Designing a minibinder against a DUF2867 domain-containing protein

The target is a DUF2867 domain-containing protein from Alphaproteobacteria.

Target sequence: MSKVQVLQRPPRKAQILGPVETLSYFDVRALPISRDLTAMQAWNIVMSRPLPGLALAFKIRDAVSSLFGVKKIGGFARSSGKEPVVGEKLDFFLIEGVSQDALILTERDRHLDVMTSITTTDGFLAITSSVVTHNLFGKLYMIPVGIAHKVIVTLMLARVSIALNTPSETLPSR

Starting binder: DEELEEFLEEMLSSEWFQNKYDKEFEEELAIYKIGKDDYDEDEVLAEGFKLGIKYLEIFLKEYKKRKQ

A model of the two together, with the target as the first chain:
């Protein structure tokens, strides 16, 4: 079985929030894929069921931010079949870029900015993550969450690997 | 606390932090056989948070040592 690989630099078409030396967190994990897969298809596989801990991490951040502007994580409703549009939301994230083999998602608030690039270029599914923190809470938050995030990305890639190796399940229409 | 914030920013971007996380993270993940038939996503993630909290404690102890 193909193993998750840690890369030192973003793959082709991935984006990060700025130069690596300015980031509070930077991670690139990749999985070889044996067949064509769009970035949106990969994301739909990942988000087909709730991700453990992701909702909790967002709830903790939102609770500390204050009563005003706390967004509820309203469940993991899938947007299957819906064409992604730059400037709209996808599963809590703003779509900043979308193509057949790249999906660029962001979440920004007063504590930290997060960018997640999902790419399926050159035979690899890669998830490139970058974070910039804005205050003491953001930095304290990222220490435990940074480790959890590496686990979350590895689980995301494992979900896609399992889906690609399960012939009885049919991927949604493109 | 500006001094703590500056320390944490230094630690988050440092090679020391990267090296300790990468090594211990890979050892922890090898136990759970992620991508095989028999792993529990909730359990693996819980261990990830525990490791992260361990590192927060390490950072705070290091900060206290440097303030002396």

Every structure and outcome here is predicted by a model, and binding has not been measured.

Q: What do L29Y, I34E, G52F and L56R together do to the starting binder?

A: Predicted affinity is about level, so the parent sequence stays. Binder F52 and R56 reach target L67 and F68, while Y29 moves from target T154 to I147 and V151. Binder loop position 34 gives up target T154 and L155, and the pose shifts. Gains and losses may cancel.

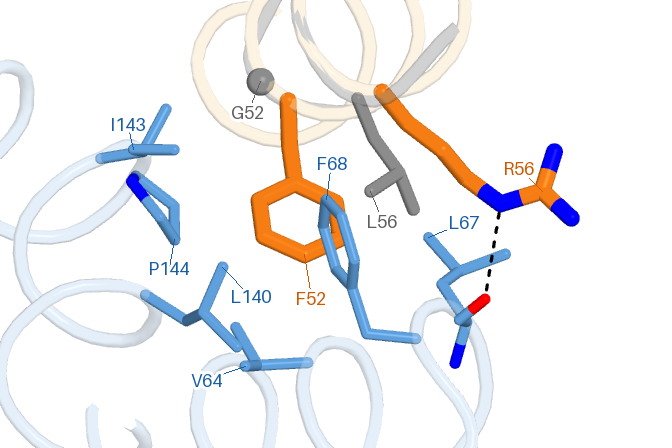
G52F and L56R near target V64, L67, F68, L140, I143 and P144, with old side chains gray, new ones orange and target residues blue. Dashes in these pictures mark polar contacts in a single prediction; a bond that most other predictions lack is treated as absent in the text.

Q: How does L45I, in the binder's third helix, fare?

A: The predicted effect is neutral, and the edit is dropped. Leucine touches target G53, A148, V151 and I152, whereas isoleucine touches G53 and L155. This largely nonpolar patch appears to accept either shape.

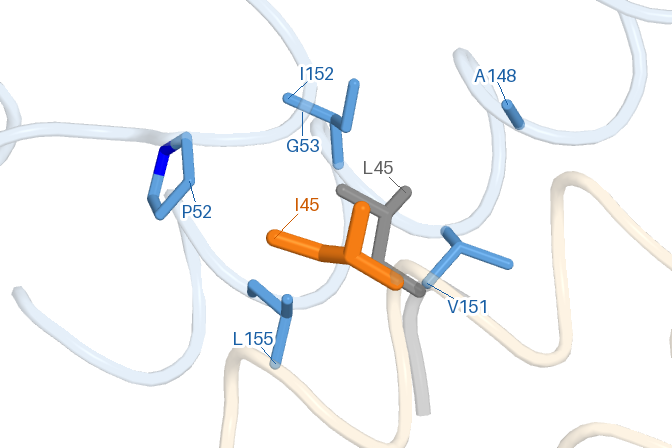
L45I beside target P52, G53, A148, V151, I152 and L155.

Q: What follows from Y21E, in the second helix?

A: Predicted affinity rises, and this mutant becomes the parent sequence. Tyrosine hydrogen-bonds to the backbone of target I143 and rests on I147, while glutamate has no lasting contact. Binder F17, however, now settles against target Y25, I143 and I147, so the benefit may come from repacking nearby.

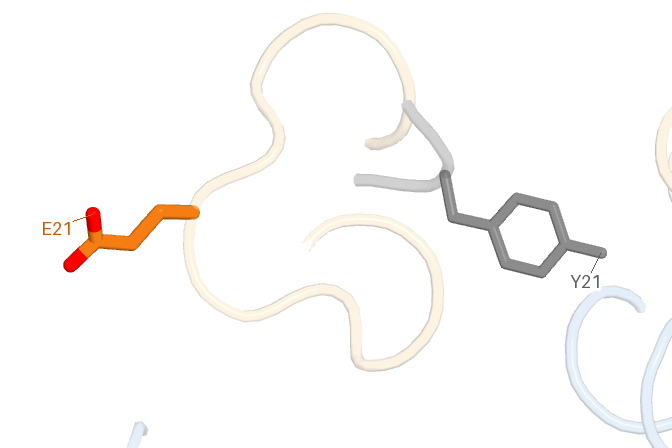
Y21E, with the old binder overlaid on the new pose.

Q: What happens with L12F, S13D, G35A and F49K combined?

A: The predicted loss is large, and the edits are discarded. In the parent sequence, L12 lies against target S24, K139, M142 and I143, and F49 against target A148, while binder S13 and G35 only graze the surface. The model cannot place the mutant reliably. Crowding at 12 or a charge at 49 could be responsible, but neither is isolated.

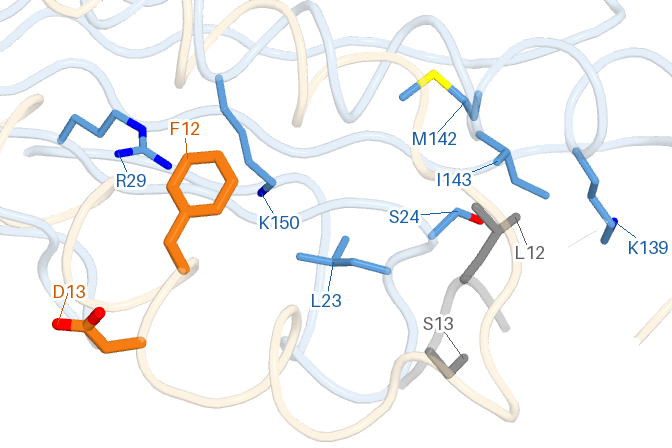
L12F and S13D overlaid on the earlier pose, near target L23, S24, K139, M142 and I143.

Q: How does the pair I34V and L56Y compare with the parent sequence?

A: Predicted affinity is far lower, and neither edit is kept. Binder position 34 trades target L155 for A158, and position 56 keeps target I143 but loses P144. Binder L12 also leaves target S24, M142 and I143. The bulkier tyrosine may disturb neighbouring packing, though either edit could contribute.

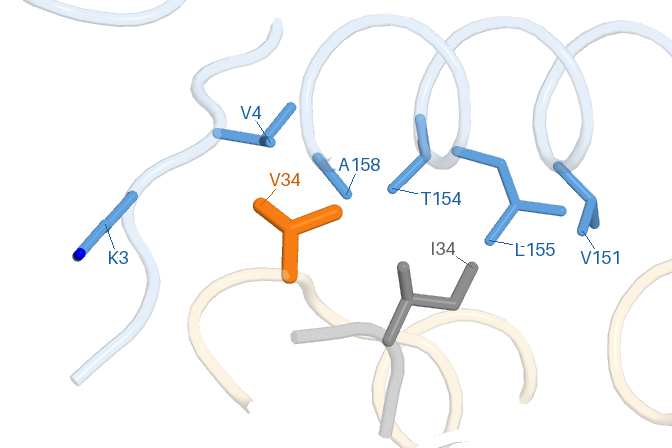
I34V near target K3, V4, V151, T154, L155 and A158.

Q: What is the effect of E2K, F17Y, E47A and I53L?

A: They bring a predicted gain, and all are carried forward. Binder positions 2 and 47 have no stable contacts, position 53 stays on target P144, and Y17 only brushes target I147, giving up the phenylalanine's packing. Meanwhile, binder E21 and D22 form salt bridges with target K150, and E21 also meets target I147. That charge pairing plausibly helps, but no single edit can take the credit.

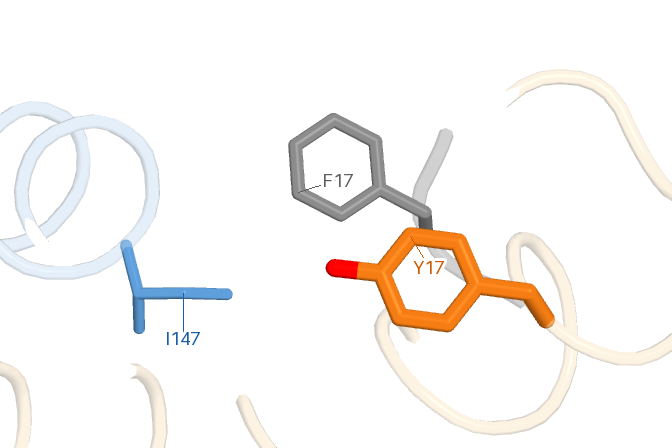
F17Y beside target I147, with the old binder overlaid on the new pose.

Q: What does F25Q do in the second helix?

A: Predicted affinity falls sharply, so phenylalanine stays. Its ring lies against target R29, I147, K150 and V151, of which glutamine retains only K150. The salt bridge from binder D22 to target K150 also disappears. A smaller, polar side chain probably cannot cover this nonpolar surface.

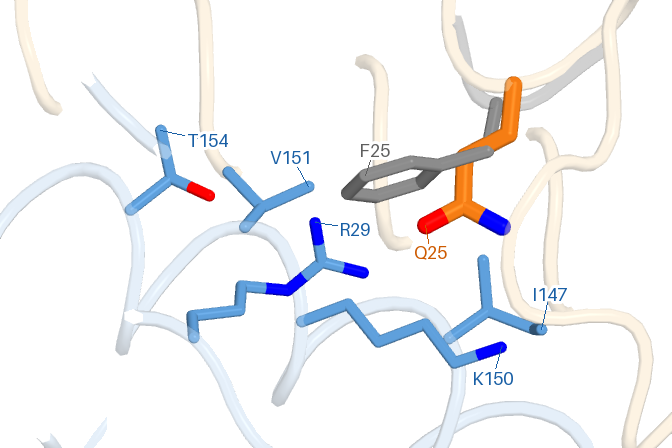
F25Q among target R29, I147, K150, V151 and T154.

Q: And D1R, at the binder's amino terminus?

A: By the model, this mutant is much less likely to bind, and it is set aside. Both residues merely skim target L136. Binder F25 loses target I147 while the first helix gains some packing, but the contacts do not explain so large an effect.

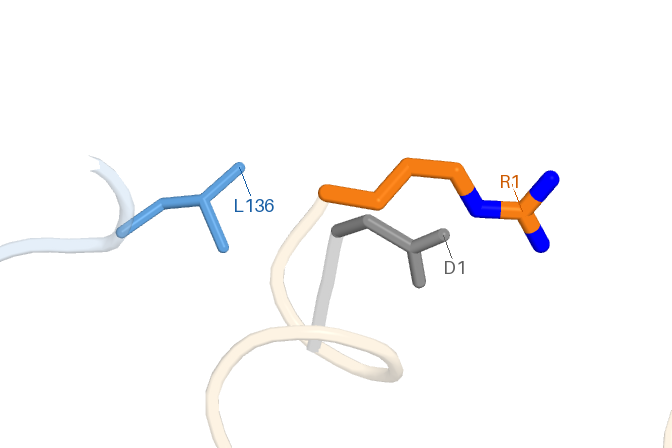
D1R beside target L136.

Q: What comes of E21F, which returns a ring to that position?

A: The predicted effect is negative, and glutamate is retained. Phenylalanine still touches target I147 and K150 but cannot form a salt bridge, and binder D22 loses its own bridge to that lysine. In this parent sequence, charge pairing seems worth more than an aromatic ring.

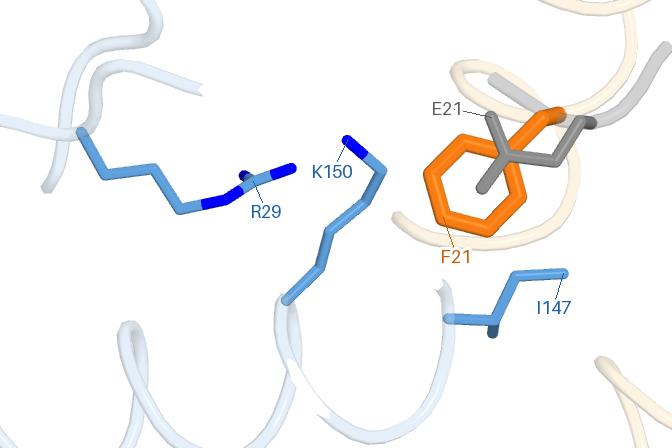
E21F near target R29, I147 and K150.

Q: How do E9D, in the first helix, and I31K, in the second, fare together?

A: Predicted affinity is higher, giving a new parent sequence. The shorter aspartate keeps the salt bridge to target K139 without glutamate's packing against it. Binder position 31 has no steady partner before or after, and lysine may suit such a site better than a greasy residue. The contacts offer no clear cause.

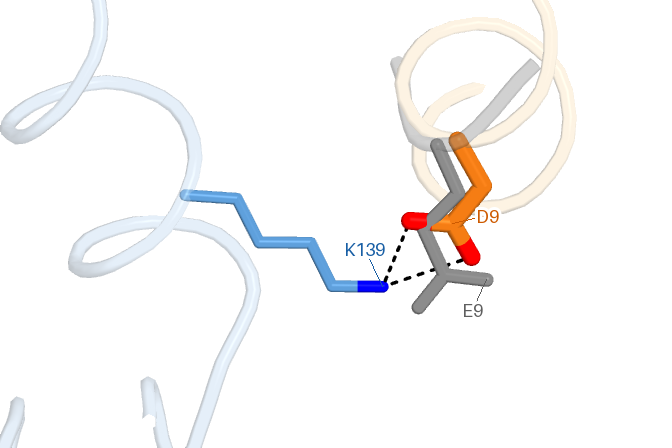
E9D beside target K139.

Q: What happens with F25H?

A: A large predicted loss follows, and the edit is rejected. Histidine keeps target K150 and V151 but misses I147, and binder L45 loses target P52 and V151. Taken with the glutamine mutant, this suggests that position 25 needs a large hydrophobic side chain, and that a polar ring is insufficient.

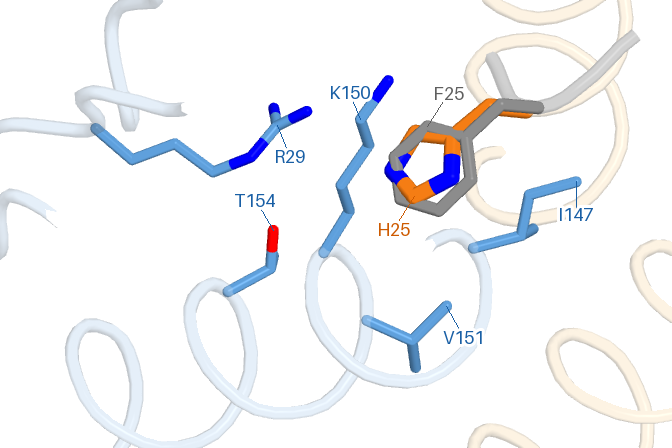
F25H among target R29, I147, K150, V151 and T154.

Q: What does I34V do on its own?

A: Predicted affinity hardly moves, and isoleucine stays. Valine loses target M1 and L155, while binder D37 gains a hydrogen bond to target S161 and binder D38 meets target I162, perhaps compensating. This points toward L56Y as the trouble in the earlier pair, although the parent sequence has since changed.

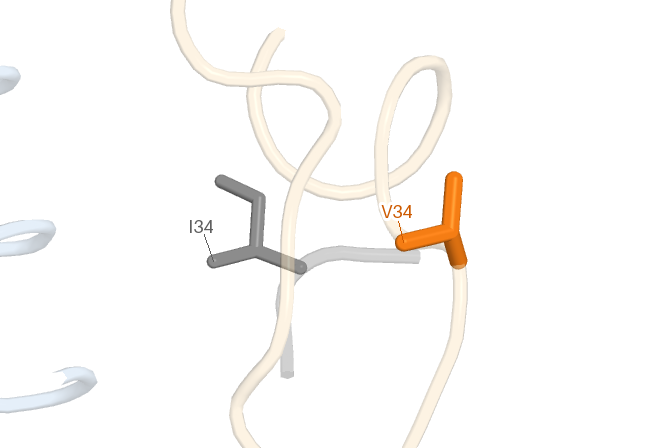
I34V, with the old binder overlaid on the new pose.

Q: How does A46E, in the third helix, compare?

A: There is no clear predicted gain or loss, and the edit is not kept. Neither side chain holds a contact with the target, which probably explains why the added charge is tolerated.

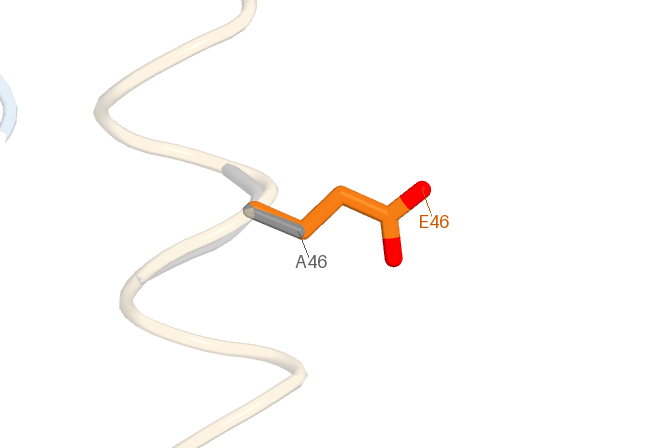
A46E on the binder.

Q: What results from S13K with D42E?

A: The mutant is about as likely to bind, by the model, so the parent sequence stands. Binder K13 gains a hydrogen bond to the backbone of the target's E21, and binder E42 sits more fully against target P52. Extra contacts need not raise predicted affinity.

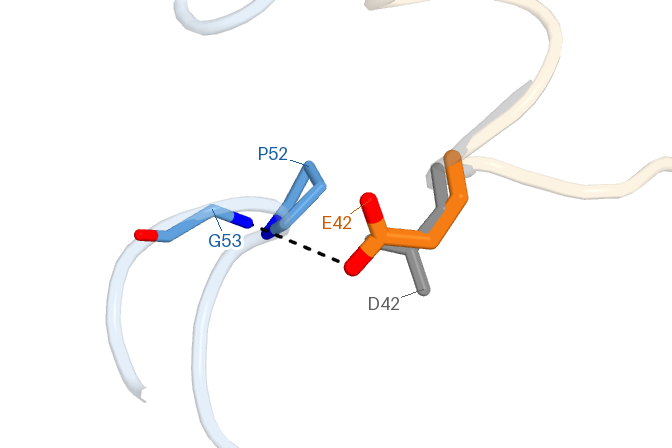
D42E beside target P52 and G53.

Q: What do E5Y, F49N, Y55R and L56I do together?

A: Predicted affinity falls steeply, and none is adopted. Binder position 5 loses its hydrogen bond to the backbone of target L136. Binder N49 gives up target P144 and scarcely reaches A148, R55 brings a charge against target I143 and I147, and I56 moves from target I143 to P144. Polar groups on this hydrophobic face are a likely cause, though the edits cannot be separated.

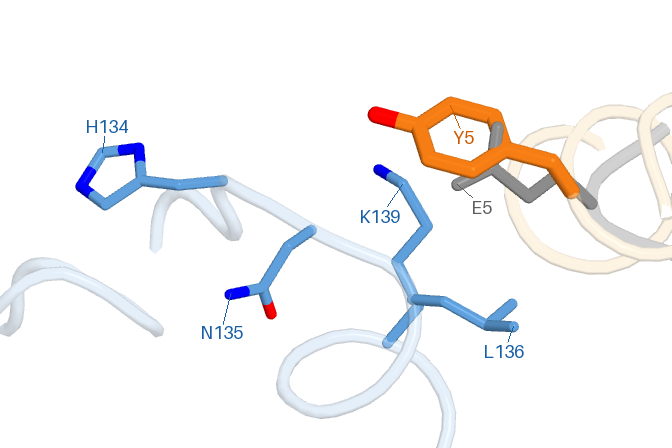
E5Y near target H134, N135, L136 and K139.

The best design carries E2K, E9D, F17Y, Y21E, I31K, E47A and I53L. Its predicted affinity is far higher than that of the starting binder, and its interface is modelled with confidence.

Final binder: DKELEEFLDEMLSSEWYQNKEDKEFEEELAKYKIGKDDYDEDEVLAAGFKLGLKYLEIFLKEYKKRKQ

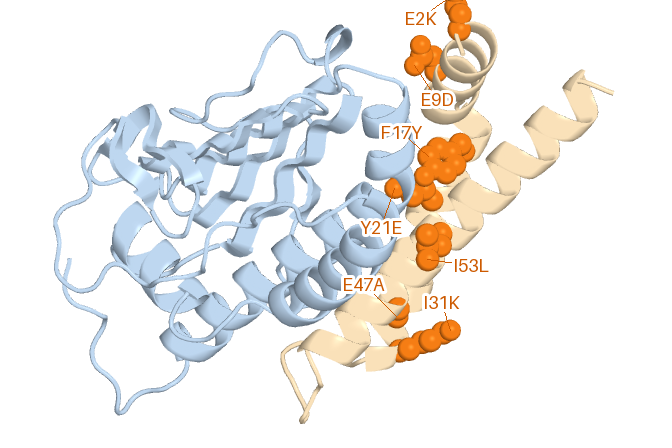
The final complex, with the target pale blue, the binder pale orange and side chains that differ from the start as orange spheres.

The predictions favor a binder that covers the target's helical surface from L136 to L155 with hydrophobic side chains. The clearest case is binder F25, on target I147, K150 and V151. Binder L4, L8 and L12 cover target L136, L140 and I143, while binder V44, L45, F49, L51, L53, Y55, L56 and F59 line the stretch from target I143 to L155. Most of these are not tested singly, though position 45 accepts isoleucine and loop position 34 accepts valine.

Around that core, the predictions favor acidic residues facing the target's basic ones: binder D9 with target K139, binder E21 with target K150, and the unedited binder E41 with target R49 and R159. They argue against polar replacements at binder position 25, aromatic rings at 21 and, for unclear reasons, arginine at 1. On the weaker evidence of combined edits, they also disfavor polar or charged residues at 49 and tyrosine at 56.